The target is the 4-hydroxybenzoyl-CoA thioesterase family active site from a Cyclobacteriaceae bacterium.

Target sequence: MEGFNFKIPIQFRYSDFDMLGHLNSAQYMTLIELGRLSYFKATDWNLKDISNVVASFKIDYLEEIIPYTEVEVHVRVSKLGNKSFRMEYLMASPNEQVLFAKAESTQVCILRKDNSSILIPHDVRKSIASFEEI

Starting minibinder sequence: SEEYELYEKAMRLVQILYEYSERALESEGTPEFKEYVSKFKEYMRQLAEVIEEIAKDTDNEEYARFFGDLLDNFKIARSILR

The predicted pose of the binder on its target:
């Protein structure tokens, strides 16, 4: 996918689908979260005192996902603010010919101890900026 | 069905909460900020009520947990918004 350099494959459970055999809306959000957390792990965002809160989220559903559909979640950081950063997500087939969903979110960095907002930690900013070449 | 309606209501409340959280963050220092935070808090209360209704049926335990985790995220967002 253009501009995306990180992805994870998805394994579905039977309970992820509704009575019509389509992926639940709630499950789209859960899988996007898995992609986001996997991205943090890959870019060394694993600080015991620092977390983030999702301050905004938007998803566009493009093609239905049914049982046995192969899906990958592509993840990138598209903007680094002072305390916040924008992430974008694509749910796509492994051959990238089908786009099932697009999403975006904004996160604010916080201290775990009191949930106060903080600047993006220097090491995290450096790792993400280097990975994304921004 | 009644279960589907509760699920859809919870999903709509989550969407509304993200909208007001974003509006509040973008409007800090303006007259609109307090109104957006007030609306955010009211919709959080409504989501909590819907989660309680979802949790009454043990078949809905996974959805109750999913929405409960989102409510926890919104509680943290509330602390940032003051």
């Amino acid at each position: 996918m253009e501009g995306f350099n990180f992805k994870i494959p998805i394994q579905f459970r039977y309970s992820d689908f509704d009575m019509l055999g389509h992926l639940n809306s709630a499950q789209y959000m859960t899988l996007i979260e898995l992609g986001r957390l996997s991205y943090f792990k890959a870019t060394d965002w694993n600080l015991k005192d620092i977390s983030n809160v999702v301050a905004s989220f938007k998803i566009d559903y493009l093609e239905e996902i049914i049982p046995y559909t192969e899906v990958e979640v592509h993840v990138r950081v598209s903007k680094l603010g002072n305390k916040s950063f924008r992430m974008e997500y694509l749910m796509a087939s492994p051959n990238e010919q089908v786009l099932f969903a697009k999403a975006e979110s904004t996160q604010v960095c916080i201290l775990r101890k009191d949930n106060s907002s903080i600047l993006i930690p220097h090491d995290v900013r450096k790792s993400i900026a280097s990975f994304e070449e921004i | 069905s009644e279960e589907y309606e509760l699920y859809e209501k919870a999903m709509r409340l989550v969407q509304i909460l993200y909208e007001y959280s974003e509006r509040a963050l973008e409007s800090e220092g303006t007259p609109e900020f307090k109104e957006y935070v007030s609306k955010f808090k009211e919709y959080m209360r409504q989501l909590a009520e819907v989660i309680e209704e979802i949790a009454k049926d043990t078949d809905n335990e996974e959805y109750a947990r999913f929405f409960g985790d989102l409510l926890d995220n919104f509680k943290i967002a509330r602390s940032i918004l003051r």

Every structure and binding outcome here comes from computation, not experiment.

## Round 1: F66M and A77S

Both mutations lie in the binder's third helix, where Phe66 rests against target Ala26 and Met29, and Ala77 grazes target Val53. Predicted binding is much weaker, so the starting design remains the baseline. The variant cannot be placed reliably on the target. Losing the ring's broad nonpolar face may be responsible, though the added serine hydroxyl could also contribute.

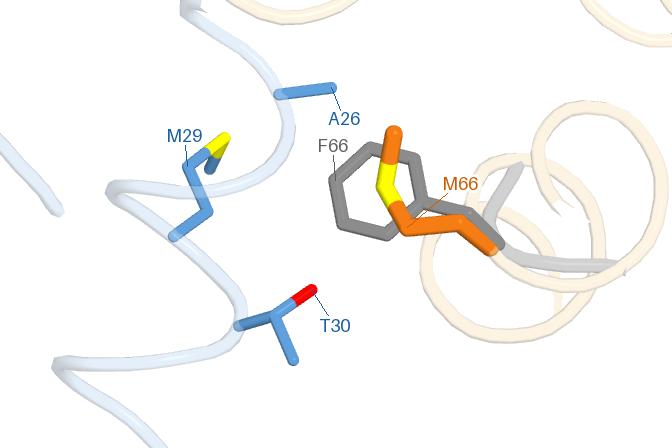
F66M beside target Ala26, Met29 and Thr30, with the old side chain gray, the new one orange and target residues blue. Dashes in these pictures mark polar contacts in a single prediction; the text goes by what most predictions agree on, which may be fewer bonds.

## Round 2: N73Q and I76T

Along the same helix, Asn73 hydrogen-bonds to the backbone of target Val54, while Ile76 lies against target Val53 and Asn115. The pair is predicted to weaken binding and is dropped. Thr76 keeps both neighbors, but Gln73 only brushes target Glu33, Val53 and Val54. Glutamine's extra methylene probably carries the amide out of hydrogen-bonding position.

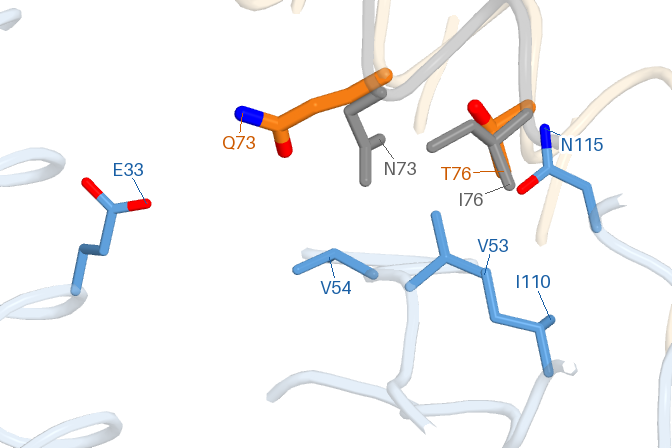
I76T and N73Q with target Glu33, Val53, Val54, Ile110 and Asn115.

## Round 3: N73L

Leucine replaces binder Asn73, the partner of the target's Val54 backbone. Predicted affinity falls sharply, and the baseline stands. No dependable binding arrangement emerges. Leucine is similar in size but its side chain cannot hydrogen-bond, which suggests that this stretch of target backbone needs a polar partner.

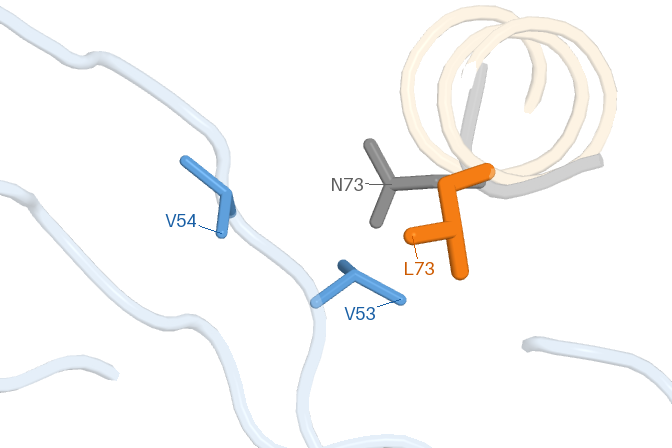
N73L next to target Val53 and Val54.

## Round 4: L70F and N73V

In the third helix, Leu70 contacts target Met29, one turn from Asn73 and its bond to target Val54. The variant is a far poorer predicted binder and is set aside. Its position on the target is uncertain. Valine's lack of an amide is a plausible cause, and any effect of the larger Phe70 cannot be separated from it.

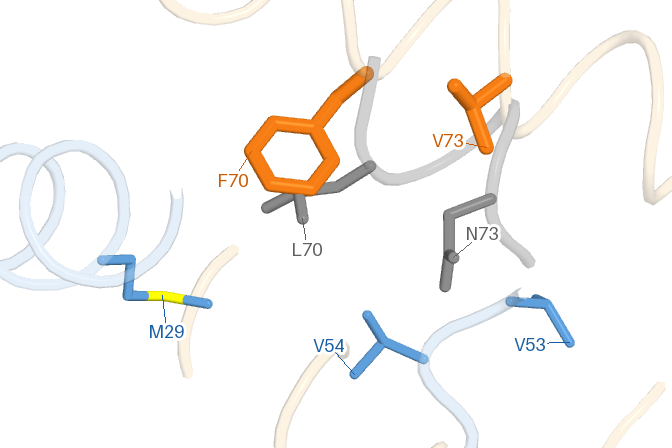
L70F and N73V, overlaid on the baseline's pose, with target Met29, Val53 and Val54.

## Round 5: L25Y and I76F

Aromatic rings replace Leu25, which skims target Ala55 from the first helix, and Ile76, which meets target Val53 and Asn115. Together they are predicted to be very damaging, and neither is kept. Crowding against the target's strand is conceivable, but there is no trustworthy model of the complex to confirm it.

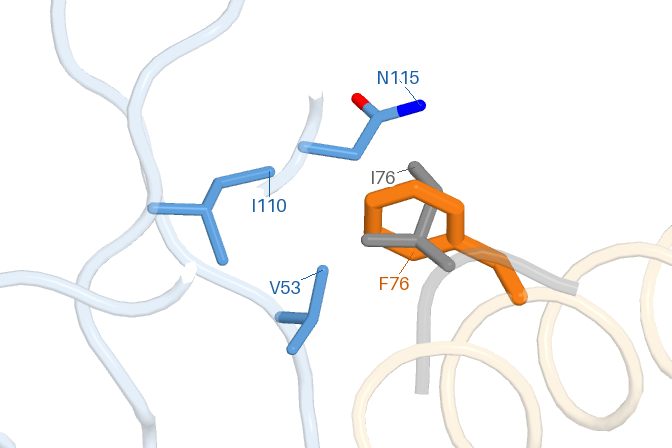
I76F among target Val53, Ile110 and Asn115.

## Round 6: Y7M and F66Y

Tyr7, in the binder's first helix, hydrogen-bonds to the backbone of target Ser25 and Ala26 and leans on the latter. Binder Phe66 covers target Ala26 and Met29. Predicted affinity falls steeply, leaving the baseline unchanged.

Met7 makes no lasting contact, and Tyr66 retains only Ala26, although binder Met11 now reaches target Met29. Both the lost hydrogen bonds and a hydroxyl added near a nonpolar patch could be costly.

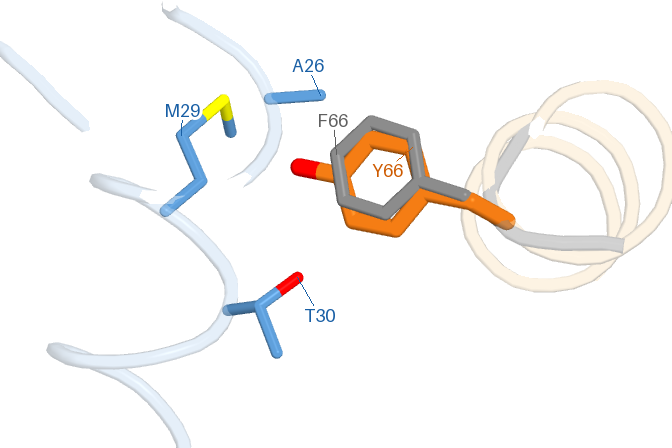
F66Y with target Ala26, Met29 and Thr30.

## Round 7: I76A and I80V

Two side chains shrink near the end of the third helix, where Ile76 touches target Val53 and Asn115, and Ile80 touches target Val108 and Ile110. The pair is predicted to strengthen binding and becomes the baseline.

Ala76 keeps both partners, Val80 holds Val108 and trades Ile110 for target Ser117, and binder Ser79 now meets target Asn115. Less bulk may let this end of the helix settle closer, though neither mutation can be credited alone.

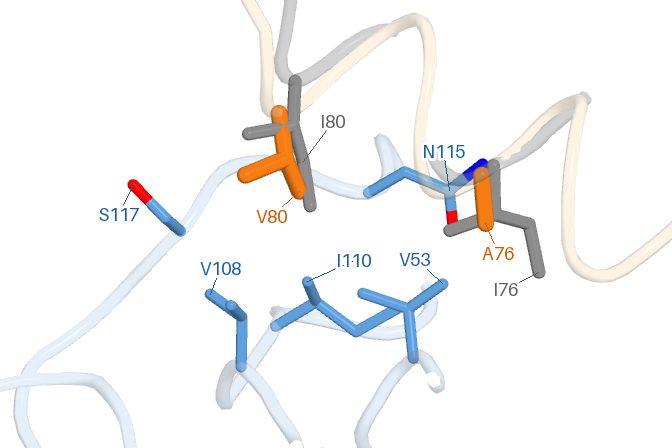
I80V and I76A with target Val53, Val108, Ile110, Asn115 and Ser117.

## Round 8: F66M and N73M

Methionine replaces both binder Phe66, seated on target Ala26 and Met29, and Asn73, which touches target Val54 and bonds to its backbone. Predicted binding is far weaker, and both mutations are discarded. The variant finds no convincing placement. A flexible thioether chain probably supplies neither the ring's flat surface nor the amide's hydrogen bond.

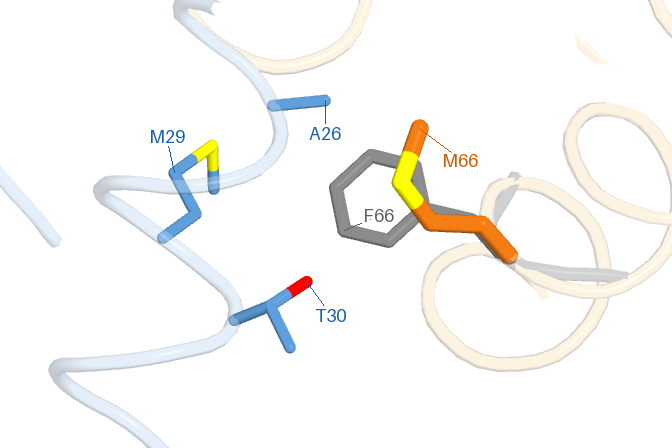
F66M, overlaid on the baseline's pose, with target Ala26, Met29 and Thr30.

## Round 9: E62D

Glu62, early in the binder's third helix, forms a salt bridge with target Arg13. Shortening it is predicted to be tolerated, with no real gain, so the baseline keeps glutamate.

Asp62 has no persistent target contact. Binder Tyr63 gains a hydrogen bond to target Asn24, while Ser79 and Val80 let go of target Asn115 and Ser117, respectively. The salt bridge may be worth little, or the new bond may offset its loss.

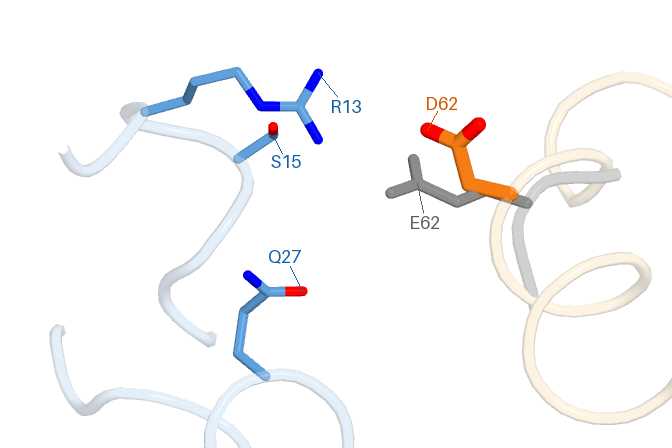
E62D near target Arg13, Ser15 and Gln27.

## Round 10: E22Y

In the first helix, Glu22 lies against target Ser56 and pairs its charge with target Arg86. Tyrosine here is predicted to weaken binding greatly and is not adopted. Tyr22 still touches Ser56 but forms no salt bridge. The ring may be too bulky so close to the target's strand, although this round cannot distinguish added size from lost charge.

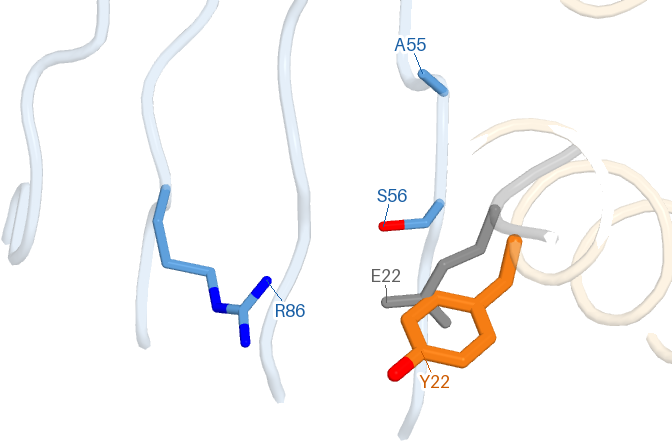
E22Y beside target Ala55, Ser56 and Arg86.

## Round 11: F66S and S79Q

These mutations alter binder Phe66, over target Ala26 and Met29, and binder Ser79, against target Asn115. The result is a much poorer predicted binder, and the baseline holds. The modelled complex is too uncertain to show new contacts. Small, polar serine likely leaves the nonpolar patch uncovered, though Gln79 may share the blame.

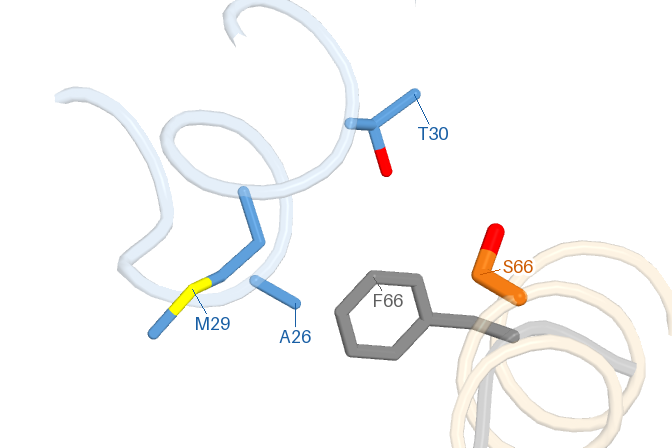
F66S with target Ala26, Met29 and Thr30.

## Round 12: L17I and E22G

Leu17 in the first helix has no consistent target contact, whereas Glu22 touches target Ser56 and bridges to target Arg86. Predicted affinity rises, and both mutations enter the baseline.

Ile17 also stays off the target, and Gly22 only lightly meets target Ala55 and Ser56. Binder Leu25 gains contact with target Thr106, while Ala76 and Ser79 lose target Asn115 and Val80 loses target Ser117. Removing the side chain at 22 may let the first helix approach the strand, though Ile17 could act within the binder's fold. The salt bridge appears dispensable, making bulk the likelier problem with Tyr22.

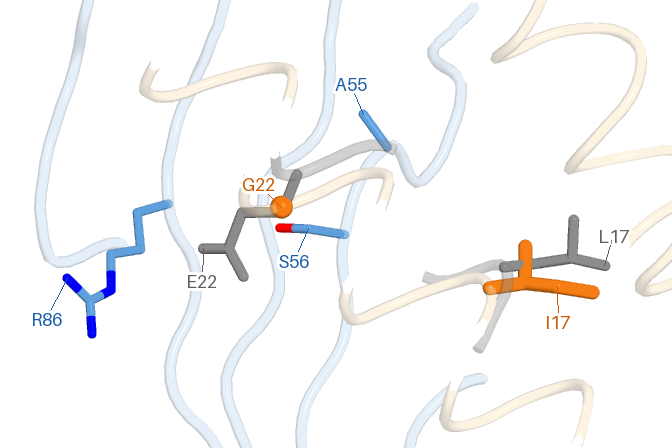
E22G and L17I with target Ala55, Ser56 and Arg86.

## Round 13: L25V and F66M

Binder Leu25 now sits against target Ala55 and Thr106, and Phe66 still spans target Ala26 and Met29. Mutating both is predicted to be severely damaging, so the baseline is retained.

Val25 keeps only Ala55, and Met66 meets target Ala26 and Gln27 but misses Met29. Binder Val80 picks up target Val53, but Tyr7 no longer rests on Ala26, and Asn73 loses its bond to target Val54. These distant changes suggest that the whole binder shifts, perhaps because the Phe66 ring helps to seat it.

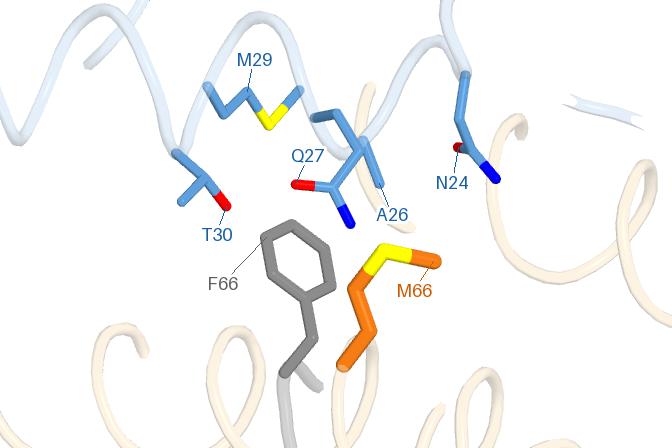
F66M among target Asn24, Ala26, Gln27, Met29 and Thr30.

## Round 14: A77L

From the third helix, Ala77 only just reaches target Val53, Val54 and Ala55. Leucine is predicted to be advantageous and joins the baseline. Leu77 presses against Val53 and Ala55, binder Tyr18 adds a contact with Ala55, and Ala76 regains target Asn115. The longer nonpolar side chain probably fills space over the strand that a methyl group leaves empty.

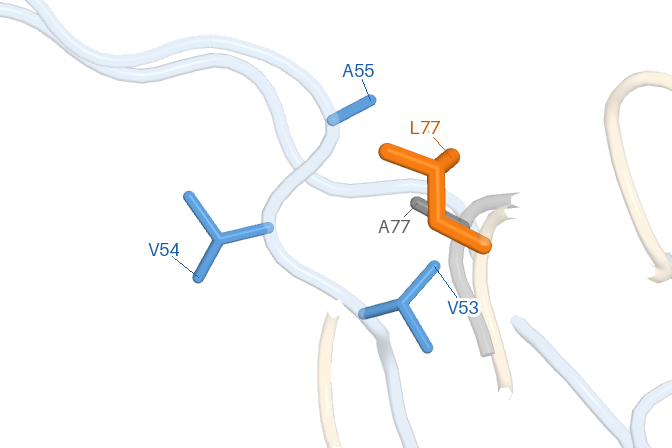
A77L beside target Val53, Val54 and Ala55.

## Round 15: Y63N

Tyr63 in the third helix makes only glancing contact with target Asn24. With asparagine there, predicted binding is about the same, and tyrosine stays. Asn63 has no stable target partner, and binder Tyr7 loses its hydrogen bond to target Ser25. Neither the ring nor that single bond seems to contribute much.

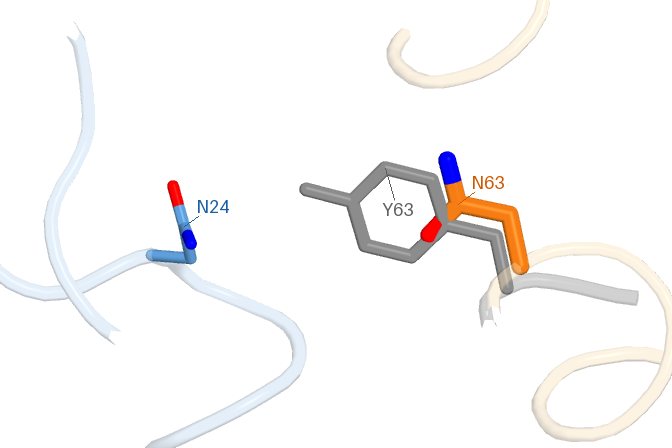
Y63N near target Asn24.

## Round 16: M11L and Y63W

Met11 in the first helix lies on target Ser25 and Ala26, while Tyr63 brushes target Asn24. Predicted affinity hardly moves, and neither mutation is carried forward. Leu11 keeps only Ala26, Trp63 settles against Asn24 and Ala26, and binder Tyr7 again loses its bond to Ser25. Small gains and losses may cancel here.

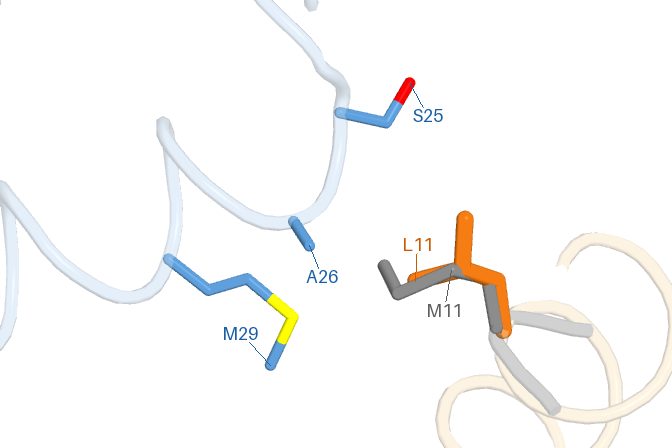
M11L with target Ser25, Ala26 and Met29.

## Round 17: L25H

In the current baseline, Leu25 sits loosely by target Ala55, Thr106 and Val108. Histidine is predicted to be tolerated without benefit, so leucine remains. His25 rests on Ala55, and binder Gly22 forms a backbone-to-backbone hydrogen bond with that residue, while Ala76 loses target Asn115. A closer fit on one helix may be balanced by a looser fit on the other.

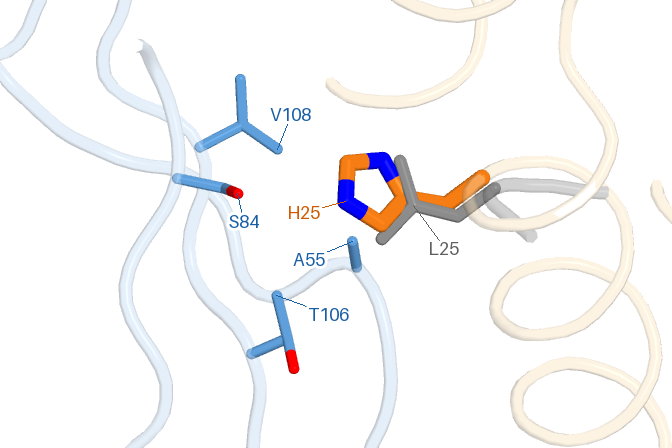
L25H among target Ala55, Ser84, Thr106 and Val108.

## Round 18: E52D and A76V

Glu52, in the binder's second helix, makes no regular target contact, and Ala76 touches target Asn115. Predicted binding is essentially unchanged, and the baseline stays. Asp52 remains off the interface. Val76 contacts target Val53 as well as Asn115, but binder Asn73 no longer nestles against target Val54. Position 76 apparently has room for valine without profiting from it.

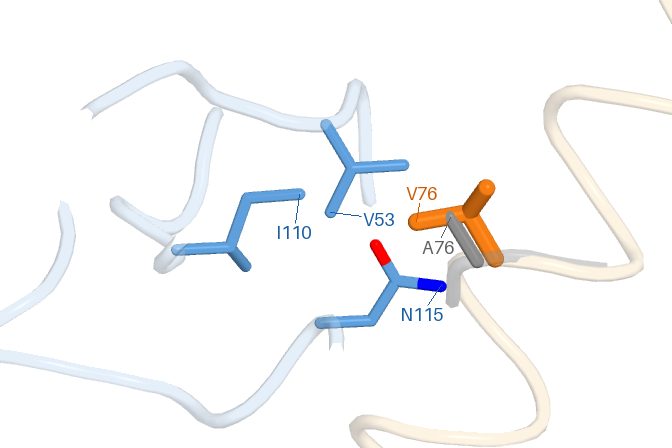
A76V with target Val53, Ile110 and Asn115.

## The final design and what the target wants

The best design is the baseline from round 14, carrying L17I, E22G, I76A, A77L and I80V. It is a far better predicted binder than the start, and its interface is modelled with confidence.

Final sequence: SEEYELYEKAMRLVQIIYEYSGRALESEGTPEFKEYVSKFKEYMRQLAEVIEEIAKDTDNEEYARFFGDLLDNFKALRSVLR

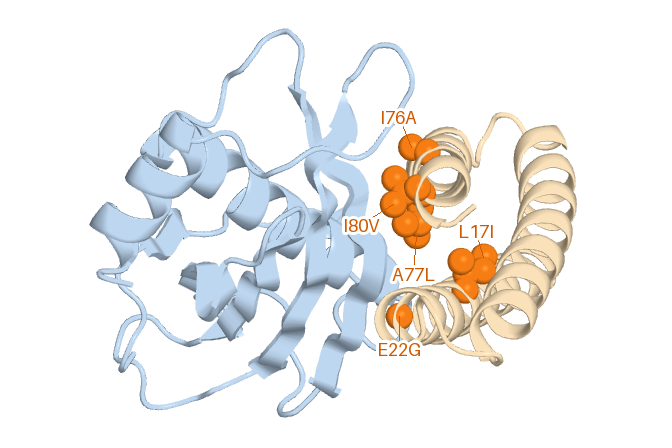
The final complex, with the target pale blue, the binder pale orange and side chains that differ from the start as orange spheres.

The predictions favor a binder that covers the target helix at Ala26 and Met29 while meeting the Val53 to Phe57 strand with nonpolar side chains and hydrogen bonds to its backbone. At the strand, the clearest preferences are for a short amide, asparagine, at binder position 73 and a sizeable aliphatic residue, leucine, at 77. Each is supported by a single mutation.

At the target helix, the predictions favor phenylalanine at binder position 66. Every variant replacing it has much weaker predicted binding, though each also carries a second mutation. Binder Tyr7 supplies hydrogen bonds to the backbone nearby, but is never varied alone. Binder Val14 and Leu70 help cover target Met29, Tyr18 lies along the strand, and Ser21 bonds to the backbone of target Ala55. The case for these four rests on modelled contacts.

Small side chains are favored at binder position 22, and modest ones at 76 and 80, although those gains come from paired mutations. Positions 11, 25, 52, 62 and 63 accept some substitutions with little predicted effect, and neither starting salt bridge appears essential. The predictions argue against lengthening or removing the amide at 73, replacing the phenyl ring at 66, and placing an aromatic ring at 22 or, less certainly, at 76.